# Redesigning a nanobody against an Actinoallomurus FHA domain-containing protein

Target, an FHA domain-containing protein from Actinoallomurus: MPAIAVQLAGVTSVFHDRFVIGTRRDCDLVLHDPDASPLHALLIPEGDGWQVEDMGSLRGVRVNGRLCTAAPLAKGDRLRLGGTTLVVVPILP

Starting nanobody, numbered sequentially along its chain: QVQLQESGGGLVQAGDSLRLSCTTSGSISSFFIMGWFRQAPGEEREFGASILSNGYAFYADSVKGRFTISRDNAKNTVYLQMNSLKAEDTAVYYCAARRSGVINLASSYDYWGQGTQVTVSS

Modelled complex:
């Protein structure tokens, strides 16, 4: 079962299935960032790894500085959503 | 009803090693994320280490390289091997469990043991 760790400002969260990041309070990971969208990004297991998809956000999703509609995620990638940067660690089964 | 039970604490000298154990029972399963936290007098519980069901581990910077967390799911036991102990490692060590989410904040864990005292003299 694939897992991913997401690191934000010293806090580490682990997810085992698809999850949503955004400012809306029912997101799986809630951002407190006025430049992030209510439903900003979706992280999905794919194969033995993970990918991120932009959920129609206003500011977009950047992976290591590059604006992406969708992208695979590697260990240590920096995911920027509005003014918030997350470090992701996909964890192999 | 006790669902987490720590053991293995004691008094040791700086530089020594200790191995803590935490046995689980009840509603806590091998699919849970397990963690070790510690609390020095007058301080809040501080993250030490955590381990996922598949054995992947996370460590606080202050213990990285000295502590090793492991789990034996057949024995329902999580271990914390503590090497090169320092006086600042003196604390009550608590085993904790949760299903998913934040792994390095004490407030995010649902189940806790009673703690085991570790004292490191210089």
């Amino acid at each position: 079962m694939p897992a991913i760790a997401v690191q934000l400002a010293g806090v580490t969260s682990v997810f085992h299935d698809r999850f949503v990041i955004g400012t809306r309070r029912d997101c799986d990971l809630v951002l407190h960032d006025p430049d992030a969208s209510p439903l900003h990004a979706l992280l999905i297991p794919e194969g033995d790894g993970w990918q991120v998809e932009d959920m129609g956000s206003l500011r977009g999703v950047r992976v290591n500085g590059r604006l992406c509609t969708a992208a695979p995620l590697a260990k240590g990638d920096r995911l920027r959503l509005g003014g918030t940067t997350l470090v992701v660690v996909p964890i192999l089964p | 009803q006790v669902q987490l039970q720590e053991s293995g604490g004691g008094l040791v000298q700086a530089g020594d090693s200790l191995r803590l154990s935490c046995t689980t029972s009840g509603s806590i399963s091998s699919f849970f994320i397990m963690g070790w936290f510690r609390q020095a007098p007058g301080e809040e519980r501080e993250f030490g280490a955590s381990i996922l069901s598949n054995g992947y581990a996370f460590y606080a910077d202050s213990v990285k390289g000295r502590f090793t967390i492991s789990r034996d799911n057949a024995k329902n036991t999580v271990y914390l091997q503590m090497n090169s102990l320092k006086a600042e490692d003196t604390a009550v060590y608590y085993c904790a469990a949760r299903r998913s989410g934040v792994i390095n904040l004490a407030s995010s864990y649902d189940y806790w043991g009673q703690g085991t005292q570790v004292t490191v003299s210089s």

All structures and binding effects here are computed predictions, not measurements.

## V102I and L105P

Is a mutant with V102I and L105P, both in the binder's CDR3 loop, expected to keep, gain or lose binding?

Prediction: Likely to lose a great deal. In the starting design, our first parent, both positions rest against target V11, but the mutant has no reliable docked structure. Proline restricts the backbone and may distort the loop, although its effect cannot be separated from that of isoleucine.

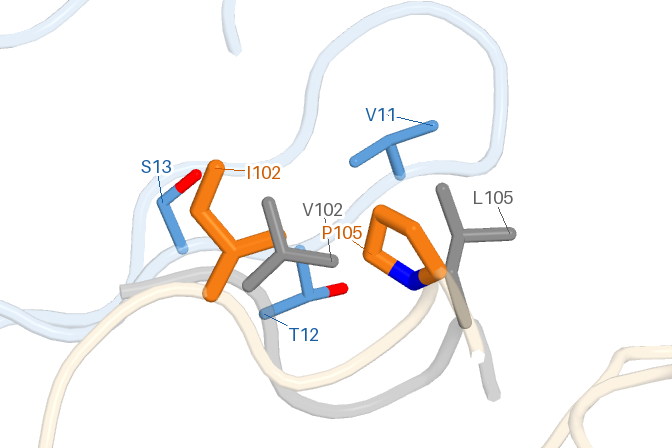
V102I and L105P beside target V11, T12 and S13, with old side chains gray, new ones orange and target residues blue. Only one of the repeated predictions is pictured each time, with dashes for its possible hydrogen bonds; some don't hold up in repeat predictions, and the text doesn't count them.

## L105Y

What is the likely effect of L105Y in CDR3?

Prediction: Likely a gain in binding. Tyrosine lies against target V11 as leucine does, and its broad ring may cover that small hydrophobic side chain better. Binder S100 also gains contact with target F15. This mutant becomes the parent.

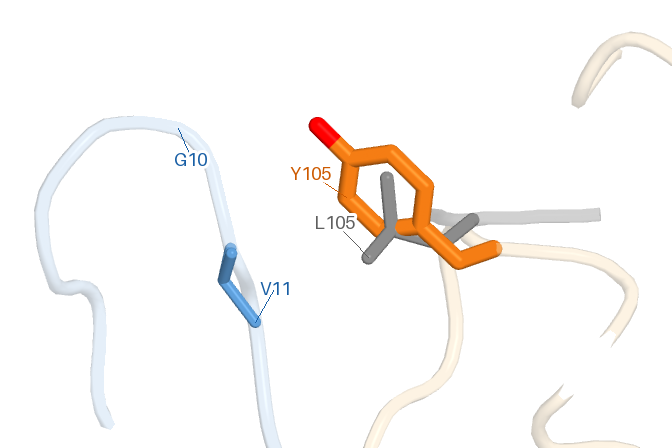
L105Y beside target G10 and V11.

## N54L, G101Y and I103A

Is N54L in CDR2, with G101Y and I103A in CDR3, a good or bad idea for binding?

Prediction: A bad idea; modelled binding drops sharply. In the parent, N54 only grazes target I91 and L92. Binder G101 and I103 form backbone-to-backbone hydrogen bonds with target V14 and T12 respectively, and I103 packs against both. The mutant cannot be placed with confidence. Tyrosine may crowd the paired backbones while alanine removes packing, but neither is tested alone.

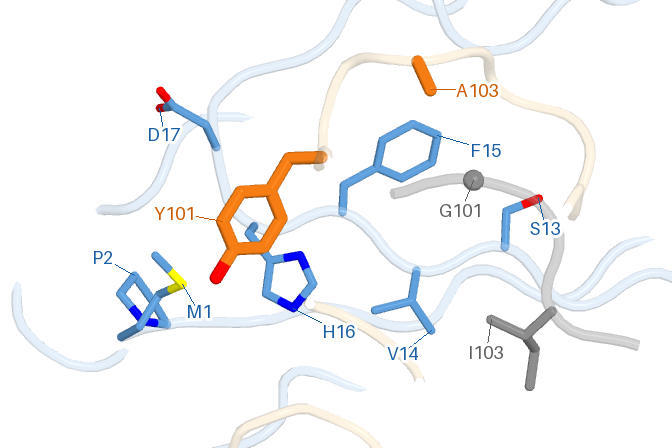
G101Y and I103A laid onto the parent's pose, near target S13 through D17.

## N104E

Could N104E in CDR3 give the binder a tighter hold?

Prediction: No, a looser hold is expected. Binder N104 hydrogen-bonds to the backbone of target G10 and T12. Glutamate keeps the T12 backbone bond and the packing against target V11 and T12, and adds a bond to the T12 side chain, but loses G10. Unlike asparagine, a charged glutamate side chain cannot donate a hydrogen bond, which may explain that loss.

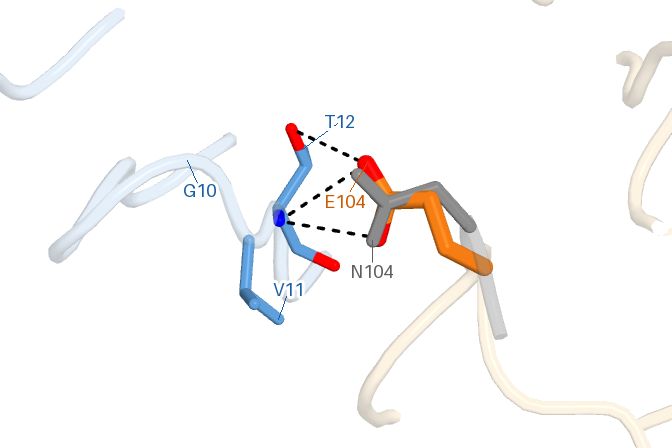
N104E beside target G10, V11 and T12.

## S100D and N104E

Does pairing S100D with N104E in CDR3 leave binding unchanged?

Prediction: No, computed binding goes up. Binder S100 touches target F15 and hydrogen-bonds to target H16. Aspartate fits against target V14, F15 and H16, bonding to both the backbone and side chain of H16, though binder I33 loses touch with that histidine. E104 makes the same contacts as in the previous mutant, where it is unfavorable alone, so the gain points to S100D. Both replacements enter the parent.

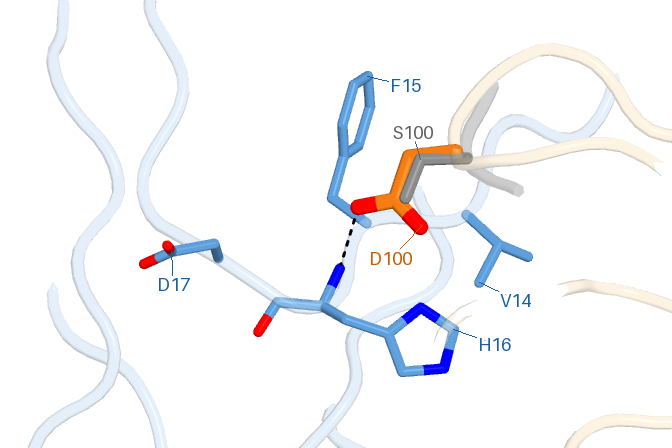
S100D beside target V14, F15, H16 and D17.

## V102T

Does V102T in CDR3 make the nanobody bind better?

Prediction: No, expected binding stays about the same. Threonine is shaped like valine, keeps the contact with target V11 and adds a hydrogen bond to target S13. That bond may only repay the cost of stripping water from the hydroxyl. The parent keeps valine.

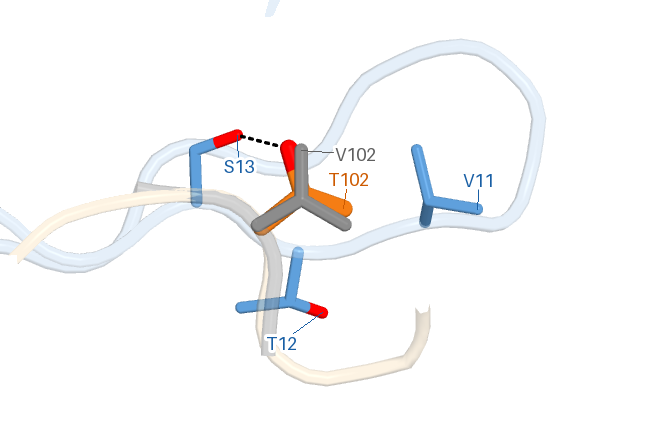
V102T beside target V11, T12 and S13.

## N54E, V102H and E104L

Should we expect N54E in CDR2, with V102H and E104L in CDR3, to keep, gain or lose binding?

Prediction: Likely a large loss. Binder position 54 trades a hydrogen bond to the backbone of target L92 for one to target H16. Binder H102 still touches target V11 and adds a bond to target S13. Binder L104 stays against target V11 and T12 but lacks glutamate's hydrogen bonds to T12, a plausible cost, though any of the three replacements could contribute.

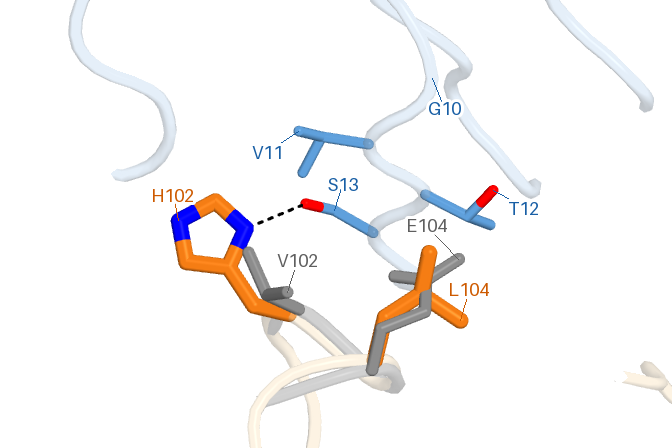
E104L and V102H beside target G10 through S13.

## L52W

What is L52W in CDR2 likely to do?

Prediction: Likely a severe loss in binding. The parent's leucine sits against target V14, and with tryptophan no dependable binding arrangement emerges. Since binder I33, F58 and I103 also gather around that valine, there is probably too little room for the large double ring.

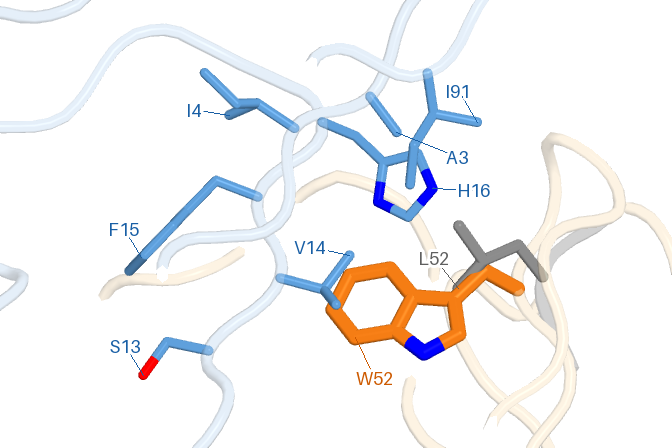
L52W laid onto the parent's pose, near target A3, V14, H16 and I91.

## G101L

Good idea or bad idea for binding: G101L in CDR3?

Prediction: Bad idea; computed affinity falls steeply. The glycine backbone hydrogen-bonds to the backbone of target V14, whereas the leucine mutant finds no convincing fit. This single replacement suggests that the close approach needs glycine's lack of a side chain, its unusual backbone freedom, or both.

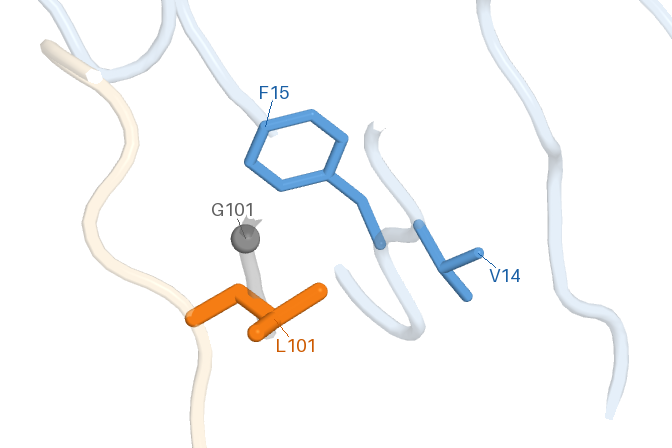
G101L laid onto the parent's pose, near target V14 and F15.

## F31V and D100E

Could F31V in CDR1 and D100E in CDR3 tighten the hold on the target?

Prediction: No, the modelled hold is looser. Binder F31 touches target M1 and H16, while valine makes no lasting contact. Binder E100 still meets target F15 but loses aspartate's bonds to H16 and brings its negative charge near target D28. New contacts, from binder F32 to target A3 and V14 and a backbone hydrogen bond between binder R99 and target H16, apparently do not compensate. Either replacement could be responsible.

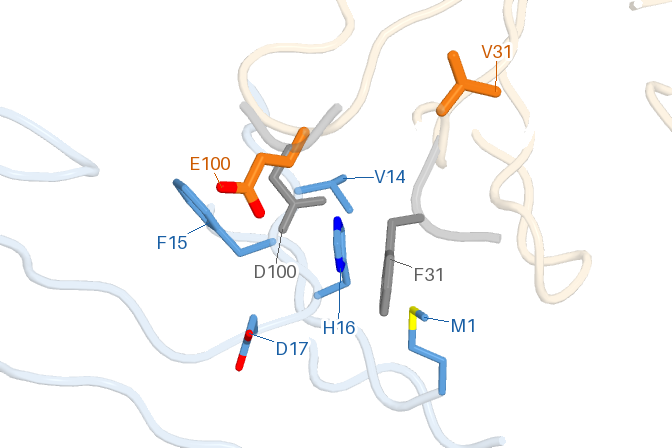
D100E and F31V beside target M1 and V14 through D17.

## V102K and E104Y

Is binding unchanged by V102K and E104Y in CDR3?

Prediction: No, it is expected to go far down. Both parent residues touch target V11, and binder E104 hydrogen-bonds to target T12. The mutant's placement is too uncertain to read contacts from. Lysine may put charge on a hydrophobic spot, and tyrosine may be too bulky to reproduce glutamate's bonds.

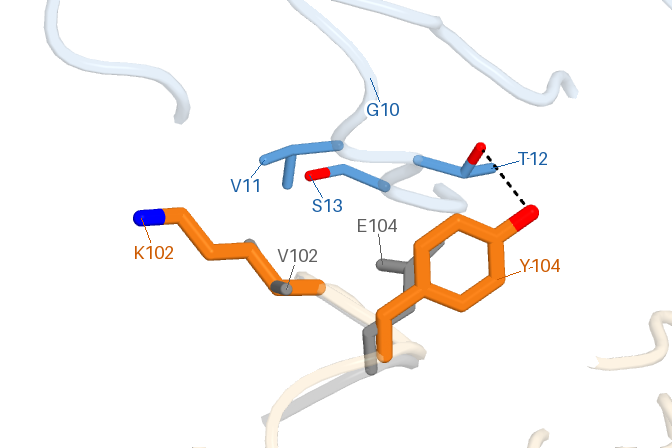
E104Y and V102K beside target G10 through S13.

## F32N, S53T and V102T

Do F32N, S53T and V102T, one in each CDR, make the nanobody bind better?

Prediction: Yes, modelled binding goes up. Binder F32 has no stable target contact, but asparagine packs against target H16 and hydrogen-bonds to it. Binder L52 now reaches that histidine too. Binder position 53 has no regular partner before or after, and T102 again adds a bond to target S13. Because V102T alone is neutral, the gain seems to need at least one of the others, with F32N the more visible candidate. All three join the parent.

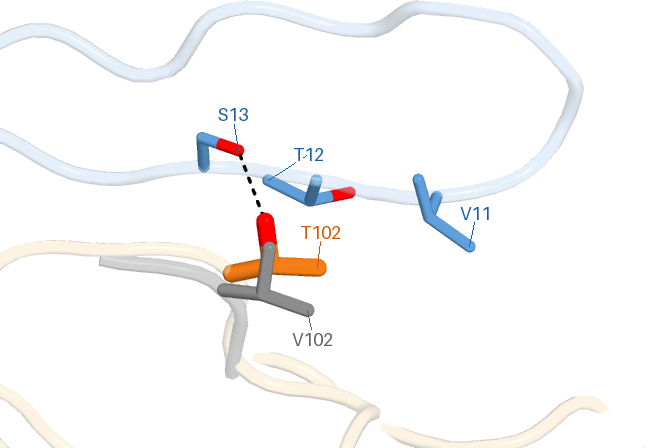
V102T beside target V11, T12 and S13.

## N54Y, D100E and G101D

Would N54Y in CDR2, with D100E and G101D in CDR3, keep, gain or lose binding?

Prediction: Likely to lose heavily. The parent's N54 only brushes target I91, L92 and P93, while its D100 and G101 bond to target H16 and V14 respectively. The mutant yields no trustworthy complex. Losing glycine is a reasonable suspect given G101L, though D100E also appears in an earlier unfavorable pair.

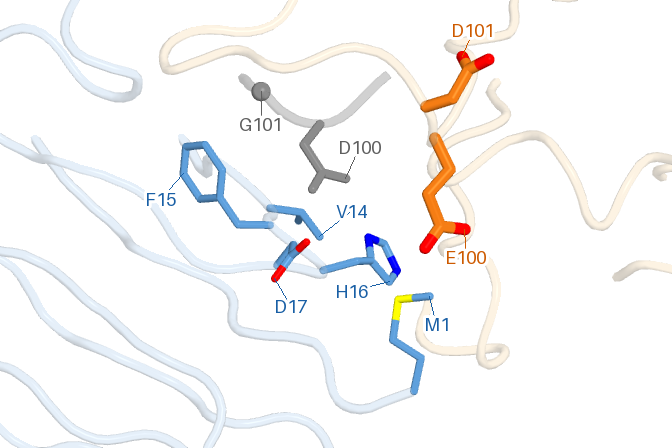
D100E and G101D laid onto the parent's pose, near target V14 through D17.

## I33N, D100M and T102Q

What is the likely effect of I33N in CDR1, with D100M and T102Q in CDR3?

Prediction: Likely a major loss in binding. In the parent, I33 leans on target V14, D100 bonds to target H16, and T102 meets target V11 and S13. How the mutant would dock is unresolved. Asparagine makes a hydrophobic contact polar and methionine cannot reproduce aspartate's hydrogen bonds, so several costs may add up.

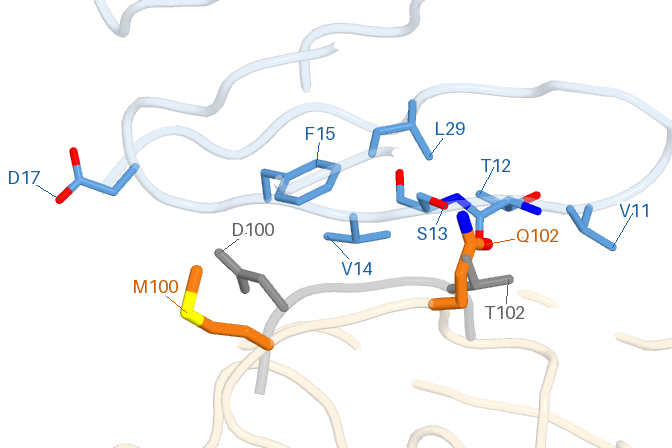
D100M and T102Q laid onto the parent's pose, near target V11 through F15 and D17.

## E104I

Is E104I in CDR3 a good or bad idea for binding?

Prediction: A bad one; expected binding drops greatly. Isoleucine retains contact with target V11 but loses glutamate's packing and hydrogen bonds with target T12. This position seems to need a polar group that can reach the target backbone, which asparagine and glutamate supply and isoleucine and leucine do not.

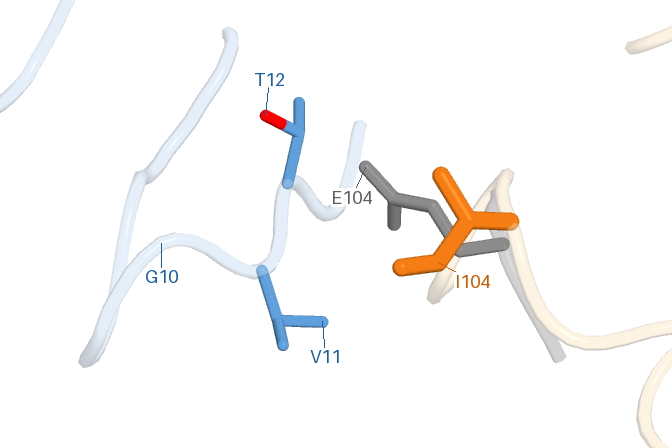
E104I beside target G10, V11 and T12.

## R98M and I103L

Could R98M and I103L in CDR3 give a tighter hold?

Prediction: Yes, a tighter hold is expected. Neither residue at binder position 98 contacts the target consistently, and L103 repeats isoleucine's backbone bond to target T12 and its packing against T12 and V14. Elsewhere, binder I33 regains target H16, and binder L52 exchanges H16 for target I91. Binder D100 loses target V14, and E104 loses its bond to the side chain of target T12. These mixed shifts do not clearly explain the gain. Both replacements pass into the parent.

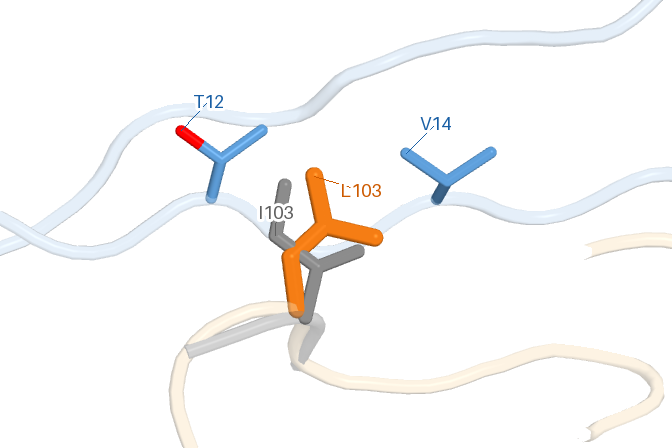
I103L beside target T12 and V14.

## F58I, D100F and L103V

Does F58I in CDR2, with D100F and L103V in CDR3, leave binding unchanged?

Prediction: No, computed binding goes down sharply. The parent's F58 spans target A5, T12 and V14, its L103 covers the latter two, and its D100 bonds to target H16. No reliable complex is found for the mutant. Smaller side chains at 58 and 103 may leave gaps, while phenylalanine at 100 lacks aspartate's hydrogen-bonding group.

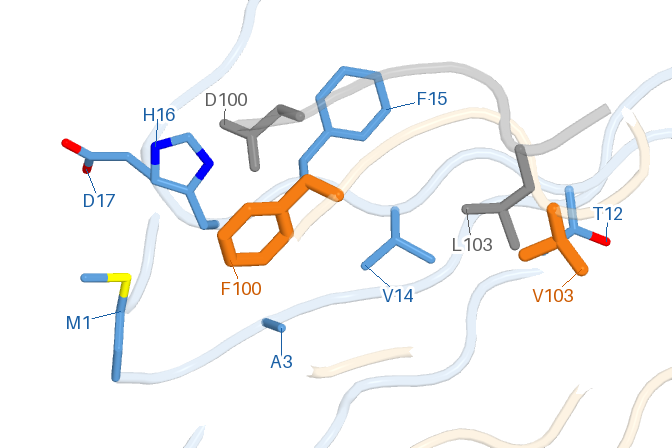
D100F and L103V beside target T12, V14, F15 and H16.

## T102I and L103I

Do T102I and L103I in CDR3 improve binding?

Prediction: No, the mutant is expected to bind worse. Binder I102 keeps the contact with target V11 but gives up the bond to target S13, while I103 has the same partners as leucine. Added hydrogen bonds, between binder R99 and target H16 and between binder E104 and target T12, do not rescue it. The lost hydroxyl or the changed branching at 103 may be responsible. The parent stands.

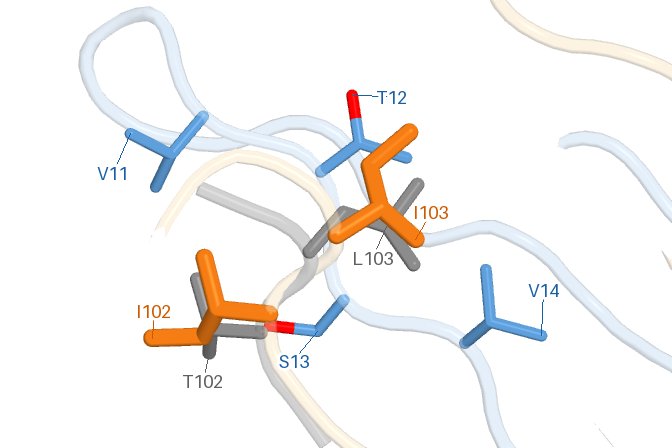
L103I and T102I beside target V11 through V14.

## The resulting design and what the target wants

The best design is the R98M and I103L mutant, which also inherits F32N, S53T, S100D, V102T, N104E and L105Y. It is predicted to bind far better than the starting nanobody, with a confidently modelled interface.

Final sequence: QVQLQESGGGLVQAGDSLRLSCTTSGSISSFNIMGWFRQAPGEEREFGASILTNGYAFYADSVKGRFTISRDNAKNTVYLQMNSLKAEDTAVYYCAAMRDGTLEYASSYDYWGQGTQVTVSS

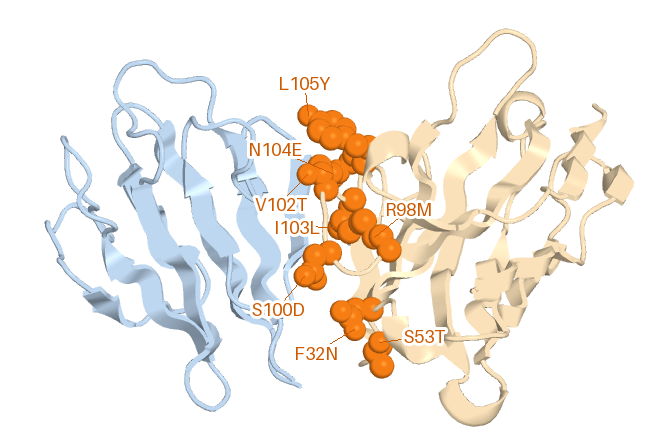
The whole final complex, with the target pale blue, the binder pale orange and side chains that differ from the start as orange spheres.

The predictions favor a CDR3 that runs along the target strand from V11 to F15, pairing backbones through binder positions 101 and 103. They favor glycine at 101 and a sizeable aliphatic residue at 103, leucine in the best design. Polar anchors flank this pair: aspartate at 100 for target H16, and a side chain at 104 that bonds to the backbone of target T12. Glutamate serves there, although asparagine does better in the direct comparison. Against target V11, they favor tyrosine at 105 and compact threonine or valine at 102.

Outside CDR3, the favored designs keep hydrophobic I33, L52 and F58 around target V14 and Y56 against target I91, and binder N32 may help at target H16.

The clearest things to avoid are a side chain at binder position 101, tryptophan at 52 and a purely hydrophobic residue at 104. Proline at 105, larger residues at 102 and replacements for D100 also fare poorly in the predictions, but are seen only in combinations, so those warnings are less certain.